# Shaping a nanobody against the sheet of CyaY

How does a binder cover a protein surface where greasy and polar side chains lie side by side? Burying the greasy ones is favorable, but each polar group that loses its water needs a new partner. That is the problem posed by the β-sheet face of the target, the iron donor protein CyaY from Rhodospirillales.

Target sequence: MDVNEFENLAQKTLEDLFEALDEAIGDVADVDFDNGILTVELDDGRQYIINKHTPNQEIWLSSPLSGAAHYAYGEAQVWTSTRGNEALKAVLAAEFKQITSRNIDLN

Starting nanobody (VHH) sequence: EVQLVESGGGVVQPGRSLRLSCAASGFDFDYYWMHWVRQAPGKGLEWIGNIFTPGFTRYNPSLKSLVTISRDDSTNTLYLQMNSLRAEDTAIYYCARNDQGNGNYFEGFDSWGKGTLVTVSS

The two are predicted to dock like this:
């Protein structure tokens, strides 16, 4: 994937995640998308950080529940963990369901 | 074995700039928050800042205008750029890692380098 394609795809992915998360949990968490970085600050001060990593063409996650993870865009048009089979959106939906007791649809 | 090795310290004149490096080995560098901390003679530890991704850094507010933290995940190297150095910046500078991602920036430091001495003197 060329760099411009990656940048546009990663930006679009983070924008879509921002909008979905802000709508789903923005009343109970501080969801922010600024300078290309998606953050979710929980009421207890714990924080998710989701950002692009252009040199590796990945999206990087720092989760207060599961730690750091890296996701690459695969043939199925899904951001998939580089160390497993987990999809980024599935991990986030499951973790925010655990935190908020809400069913979260990020697809 | 986790190793963090700082370099680039030395004697530098006031007003000059200096870039420190921290070479990391023995762990998946790109899965950790990396931190810079300093200790002036006879004083406690002072947190300088940290970095997770190249675009996501946090700084001690009192130092924010004087320092820049960066990382090169291809060479497992952390950097500290310091500008407009003053005598009060004389300290041992350490790199450290956080094992839990983003927590409290003084808690969870599980590995430290041995430090590199910076002396700001005319």

Every structure and effect described here comes from computational prediction, not measurement. Numbering runs sequentially along each chain and follows no antibody scheme. Each mutant is built on, and compared with, the incumbent, meaning the best design so far.

## N102Y

The binder's N102, in CDR3, only grazes target Q47, I49 and S62. Would skipping N102Y mean missing a better binder?

No, predicted binding is about the same, and the incumbent stays. The tyrosine brushes target G45 and R46, apparently trading one marginal contact for another.

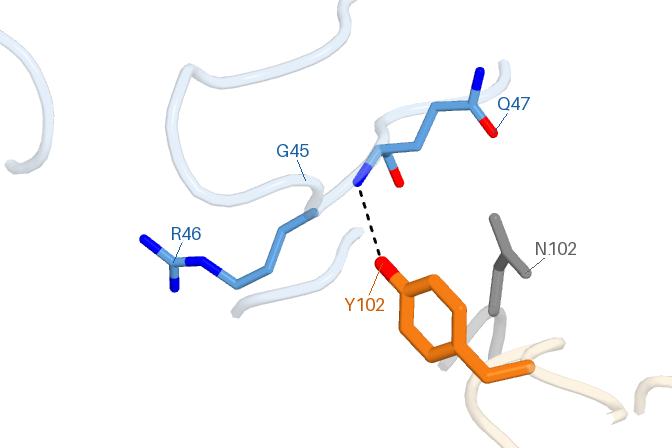
N102Y, with the old side chain in gray, the new one in orange, and target G45, R46 and Q47 in blue. The close-ups each come from a single predicted structure, whose polar contacts are dashed; the text follows the consensus of the predictions, so the two can differ.

## D28Y

In CDR1, D28 rests against target R83 and forms a salt bridge with it. Would the nanobody bind better or worse after D28Y?

Far worse, by prediction. No reliable pose emerges, plausibly because a neutral ring cannot replace the charge pairing.

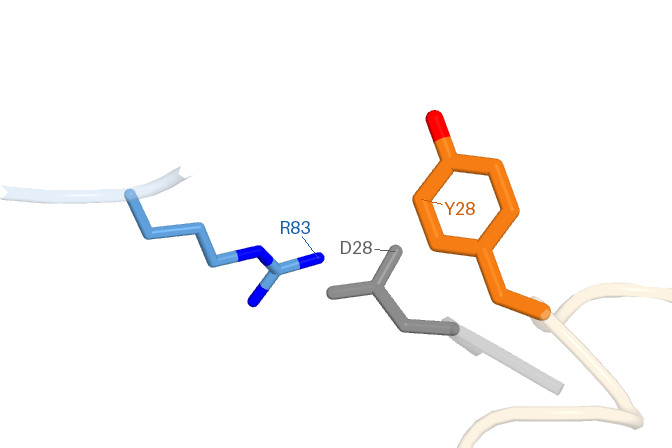
D28Y beside target R83.

## Y31E

Y31 of CDR1 lies against target A68, A69, H70 and R83, and hydrogen-bonds to R83. Is Y31E worth pursuing?

No, it is predicted to bind far worse, and its placement is uncertain. Glutamate could in principle pair with arginine, but probably cannot replace the ring's broad packing.

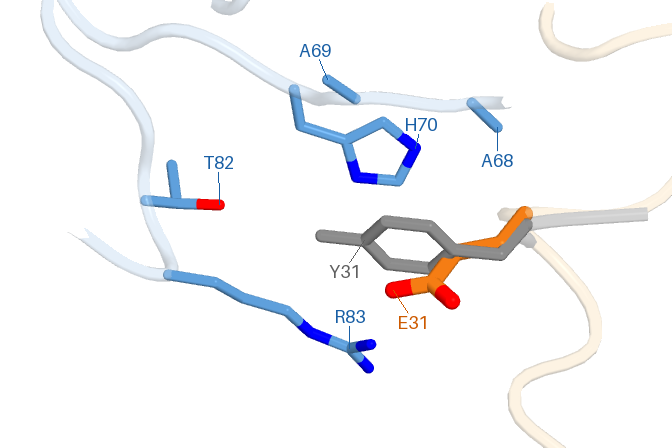
Y31E overlaid on the earlier pose, near target A68, A69, H70 and R83.

## W33V and F109S

W33 of CDR1 contacts target I49 and hydrogen-bonds to S62, while F109 of CDR3 has no steady target contact. Is W33V with F109S predicted to improve on the incumbent?

No, it is a step backward, with no dependable pose. Valine lacks the indole's reach and hydrogen-bond donor, although either mutation could be responsible.

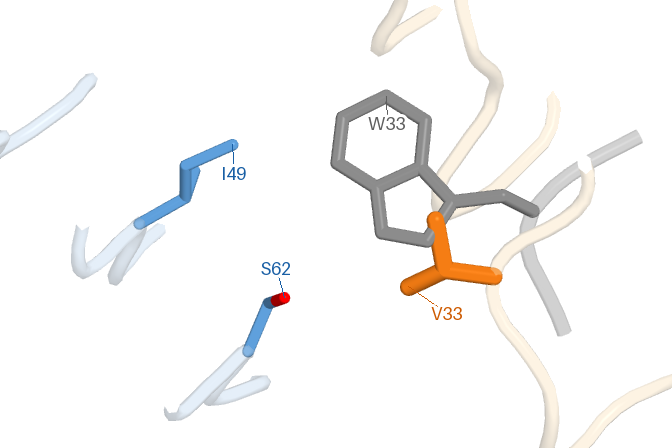
W33V with target I49 and S62.

## F52Y

F52 of CDR2 nestles against target W60, L61, S62 and A68. Does the F52Y mutant bind more tightly than the incumbent?

No, predicted binding is weaker, and the pose is unresolved. The added hydroxyl may lack room or a partner at the ring's tip.

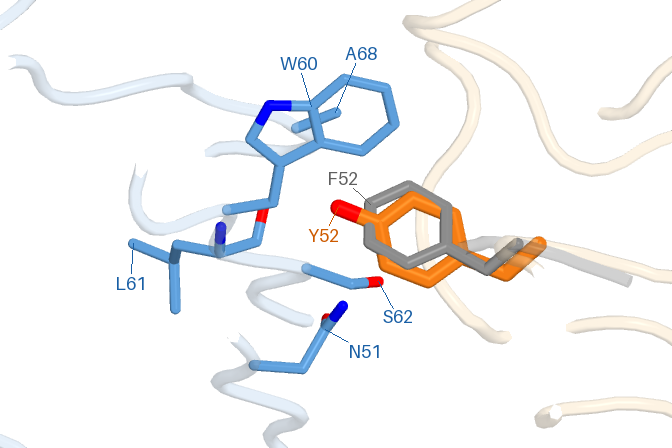
F52Y among target N51, W60, L61, S62 and A68.

## G55R

G55 of CDR2 just brushes target I37. True or false: G55R weakens predicted binding.

True, it becomes weaker. With no trustworthy pose, the cause is unclear, but a long positive side chain may sit poorly near target K52.

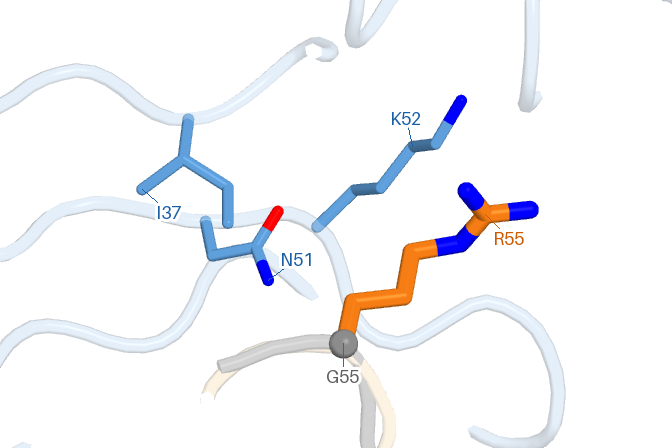
G55R overlaid on the earlier pose, near target I37, N51 and K52.

## F52L

The binder's F52 ring meets the target patch formed by W60, L61, S62 and A68. Would dropping F52L mean missing a better binder?

No, predicted binding declines sharply, and no clear pose remains. Leucine is also hydrophobic, so the patch seems to need a broad, flat surface as well.

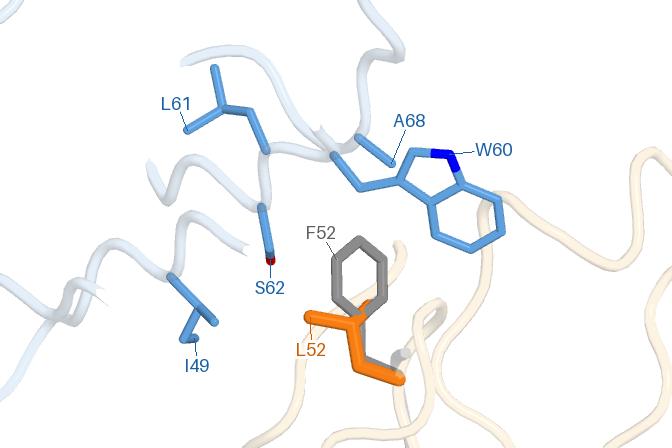
F52L overlaid on the earlier pose, near target W60, L61, S62 and A68.

## Y31K and F56M

The binder's Y31 touches target A68, A69, H70 and R83, while F56 of CDR2 covers target I37 and I49. Would binding be better or worse after Y31K with F56M?

Much worse in the prediction, with no settled pose. Lysine removes the ring and may repel target R83. Ring loss would also fit Y31E, but the share due to F56M is unknown.

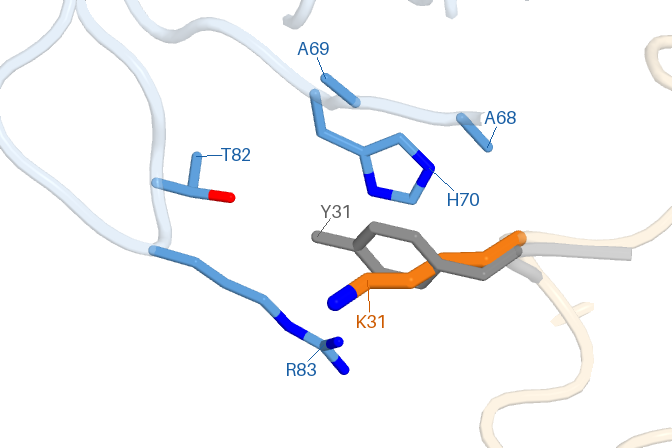
Y31K overlaid on the earlier pose, near target A68, H70, T82 and R83.

## G55E

Having no side chain, the binder's G55 scarcely reaches target I37. Is G55E worth pursuing?

Not for binding, which is predicted to be about unchanged, so glycine stays. The glutamate skims target I37 and K52. Since a side chain is tolerated here, arginine's trouble may be its charge or greater length.

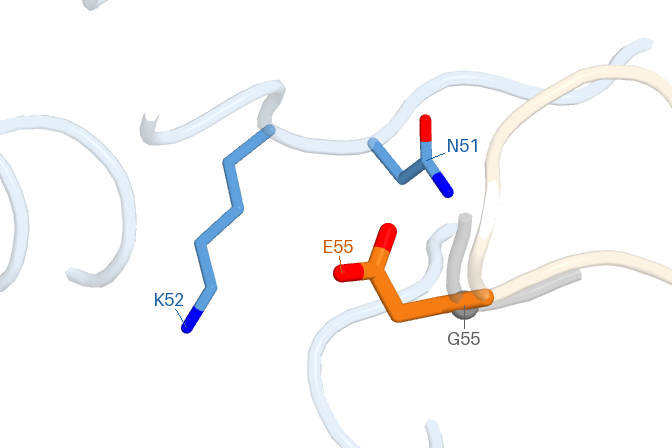
G55E beside target N51 and K52.

## F52W and F56Y

In CDR2, F52 sits against target W60, L61, S62 and A68, and F56 against target I37 and I49. Is F52W with F56Y predicted to be an improvement?

Yes, and this mutant becomes the incumbent. W52 keeps the packing and hydrogen-bonds to target N51, which loses its bond to binder T53. Y56 retains both isoleucine contacts, reaches target T39 and hydrogen-bonds to Q47. Combining packing with polar pairing probably helps, but neither mutation can be credited alone.

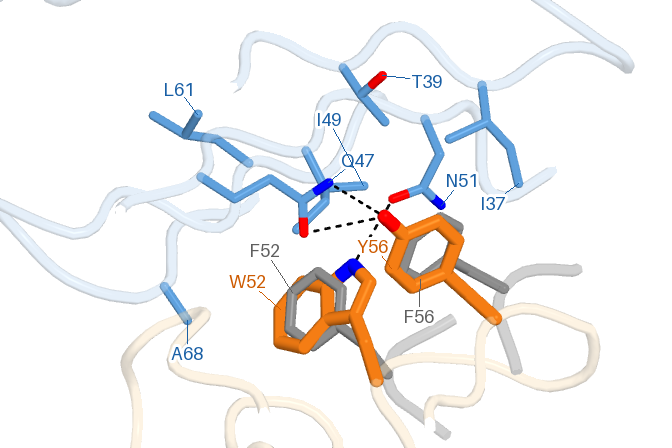
F52W and F56Y with target I37, T39, Q47, I49, N51, L61 and A68.

## Y56I

The binder's Y56 now contacts target I37, T39 and I49 and hydrogen-bonds to Q47. Does the Y56I mutant bind more tightly?

Yes, predicted binding is tighter, and I56 is carried forward. It packs against target I37, I49 and N51. The tyrosine's hydrogen bond appears dispensable, and a compact branched side chain may fit the two isoleucines more snugly.

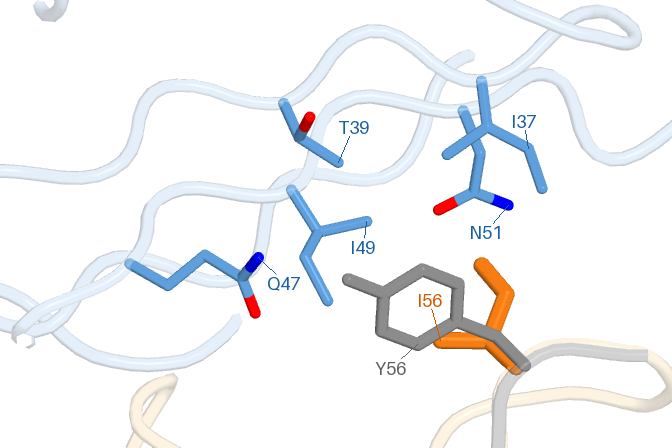
Y56I with target I37, T39, Q47, I49 and N51.

## F109I

F109 of CDR3 makes no lasting contact with the target. True or false: F109I weakens predicted binding.

False, the modelled binding strengthens, and this mutant takes over as incumbent. I109 has no steady target contact either, but binder N102 gains hydrogen bonds to target S62 and the backbone of Q47. The effect is probably indirect, through the way CDR3 sits.

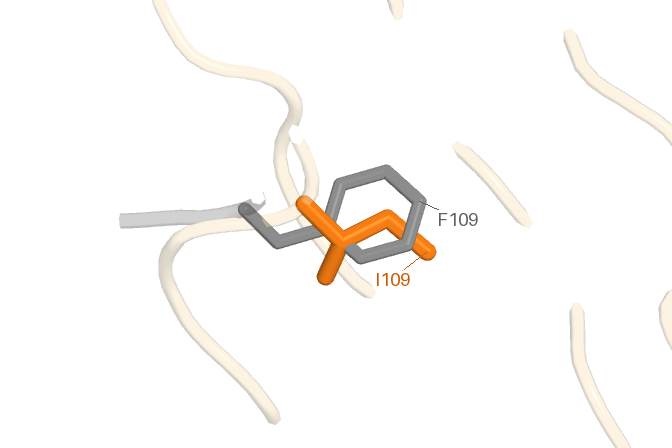
F109I, with no target residue close enough to be drawn.

## T53L and R58K

In CDR2, T53 leans on target W60, and R58 hydrogen-bonds to target Q47. Would leaving out T53L with R58K mean missing a better binder?

No, predicted binding falls steeply. L53 touches target H53 and W60, but K58 hardly reaches Q47, and binder N102 loses a hydrogen bond to target S62. The polar losses may outweigh the added packing, though the two mutations are not tested separately.

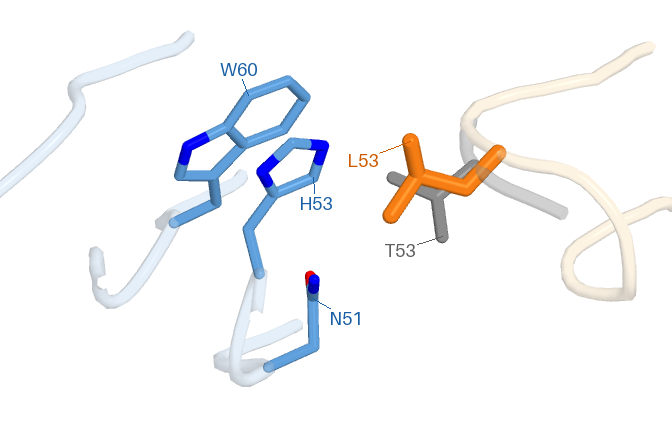
T53L near target N51, H53 and W60.

## Q100H

Q100 of CDR3 lightly touches target G67 and A68. Would the nanobody bind better or worse after Q100H?

Worse, according to the prediction. Histidine settles against target loop residues P64 and G67, while binder N102 loses a hydrogen bond to target S62. The new contact may draw CDR3 out of a more useful position.

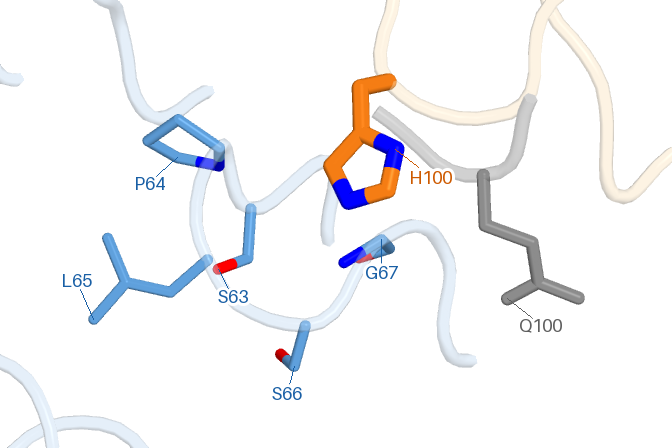
Q100H, with the old binder overlaid on the new pose, near target S63 through G67.

## W33L

The binder's W33 covers target I49 and hydrogen-bonds to S62. Is W33L worth pursuing?

No, it is expected to bind far worse. L33 only grazes S62, and the pose shifts. Binder W52 gains contact with target L61, but binder D30 loses its hold on target W60 and H70. The tryptophan at 33 thus seems to help position the wider interface, which also fits the mutant carrying W33V.

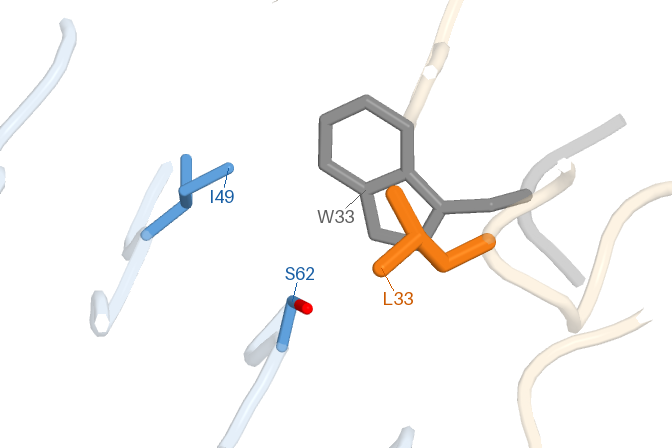
W33L with target I49 and S62.

## D30H and N102D

D30 of CDR1 lies against target W60 and H70, with a backbone hydrogen bond to H70. N102 of CDR3 hydrogen-bonds to the target backbone at Q47 and S62, and to the S62 side chain. Is D30H with N102D predicted to improve on the incumbent?

No, it is a large step backward, and the binder cannot be placed reliably. Aspartate lacks asparagine's amide donor, and histidine changes both size and charge at position 30. Either could explain the loss.

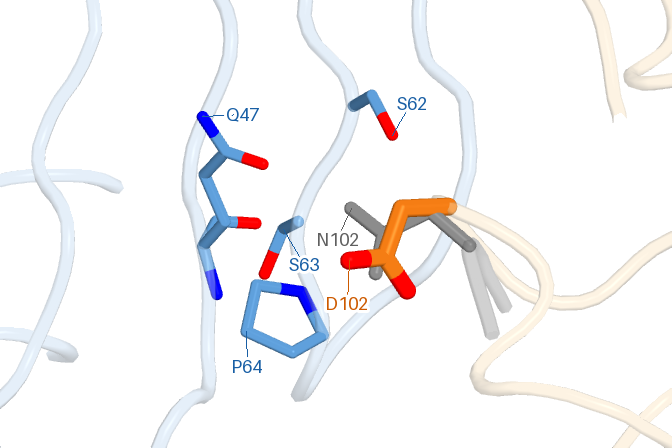
N102D with target Q47, S62, S63 and P64.

## What this target wants from a binder

The best design overall is the incumbent established by F109I. It carries F52W, F56I and F109I relative to the start, has a confidently modelled interface and is predicted to bind far better.

Final sequence: EVQLVESGGGVVQPGRSLRLSCAASGFDFDYYWMHWVRQAPGKGLEWIGNIWTPGITRYNPSLKSLVTISRDDSTNTLYLQMNSLRAEDTAIYYCARNDQGNGNYFEGIDSWGKGTLVTVSS

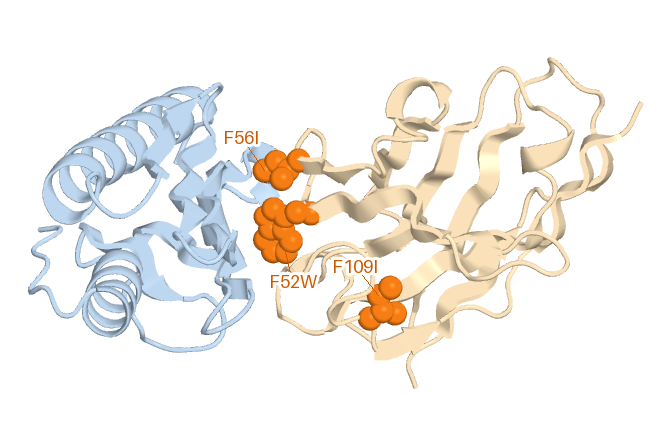
The final complex, with the target in pale blue, the binder in pale orange and side chains that differ from the start as orange spheres.

The predictions favor large aromatics that both pack and hydrogen-bond. In the final design, binder Y31 lies against target A68, H70 and R83 and bonds to H70 and T82. Binder W33 pairs with target I49 and S62, while binder W52 covers target W60, S62 and A68 and bonds to N51. At binder position 56, isoleucine is preferred to tyrosine over target I37 and I49.

Around this core, the predictions favor keeping polar partners: acidic D28 for target R83, D30 for target H70, R58 for target Q47, and the N102 amide for target Q47 and S62. The evidence for D30, R58 and N102 rests on contacts and paired mutations, so it is less certain. Isoleucine at binder position 109 appears to help indirectly.

On the binder, the predictions argue against removing the rings at 31, 33 or 52, placing tyrosine at 28 or 52, or putting arginine at 55. They also disfavor extra packing that comes at the cost of the N102 hydrogen bond to target S62.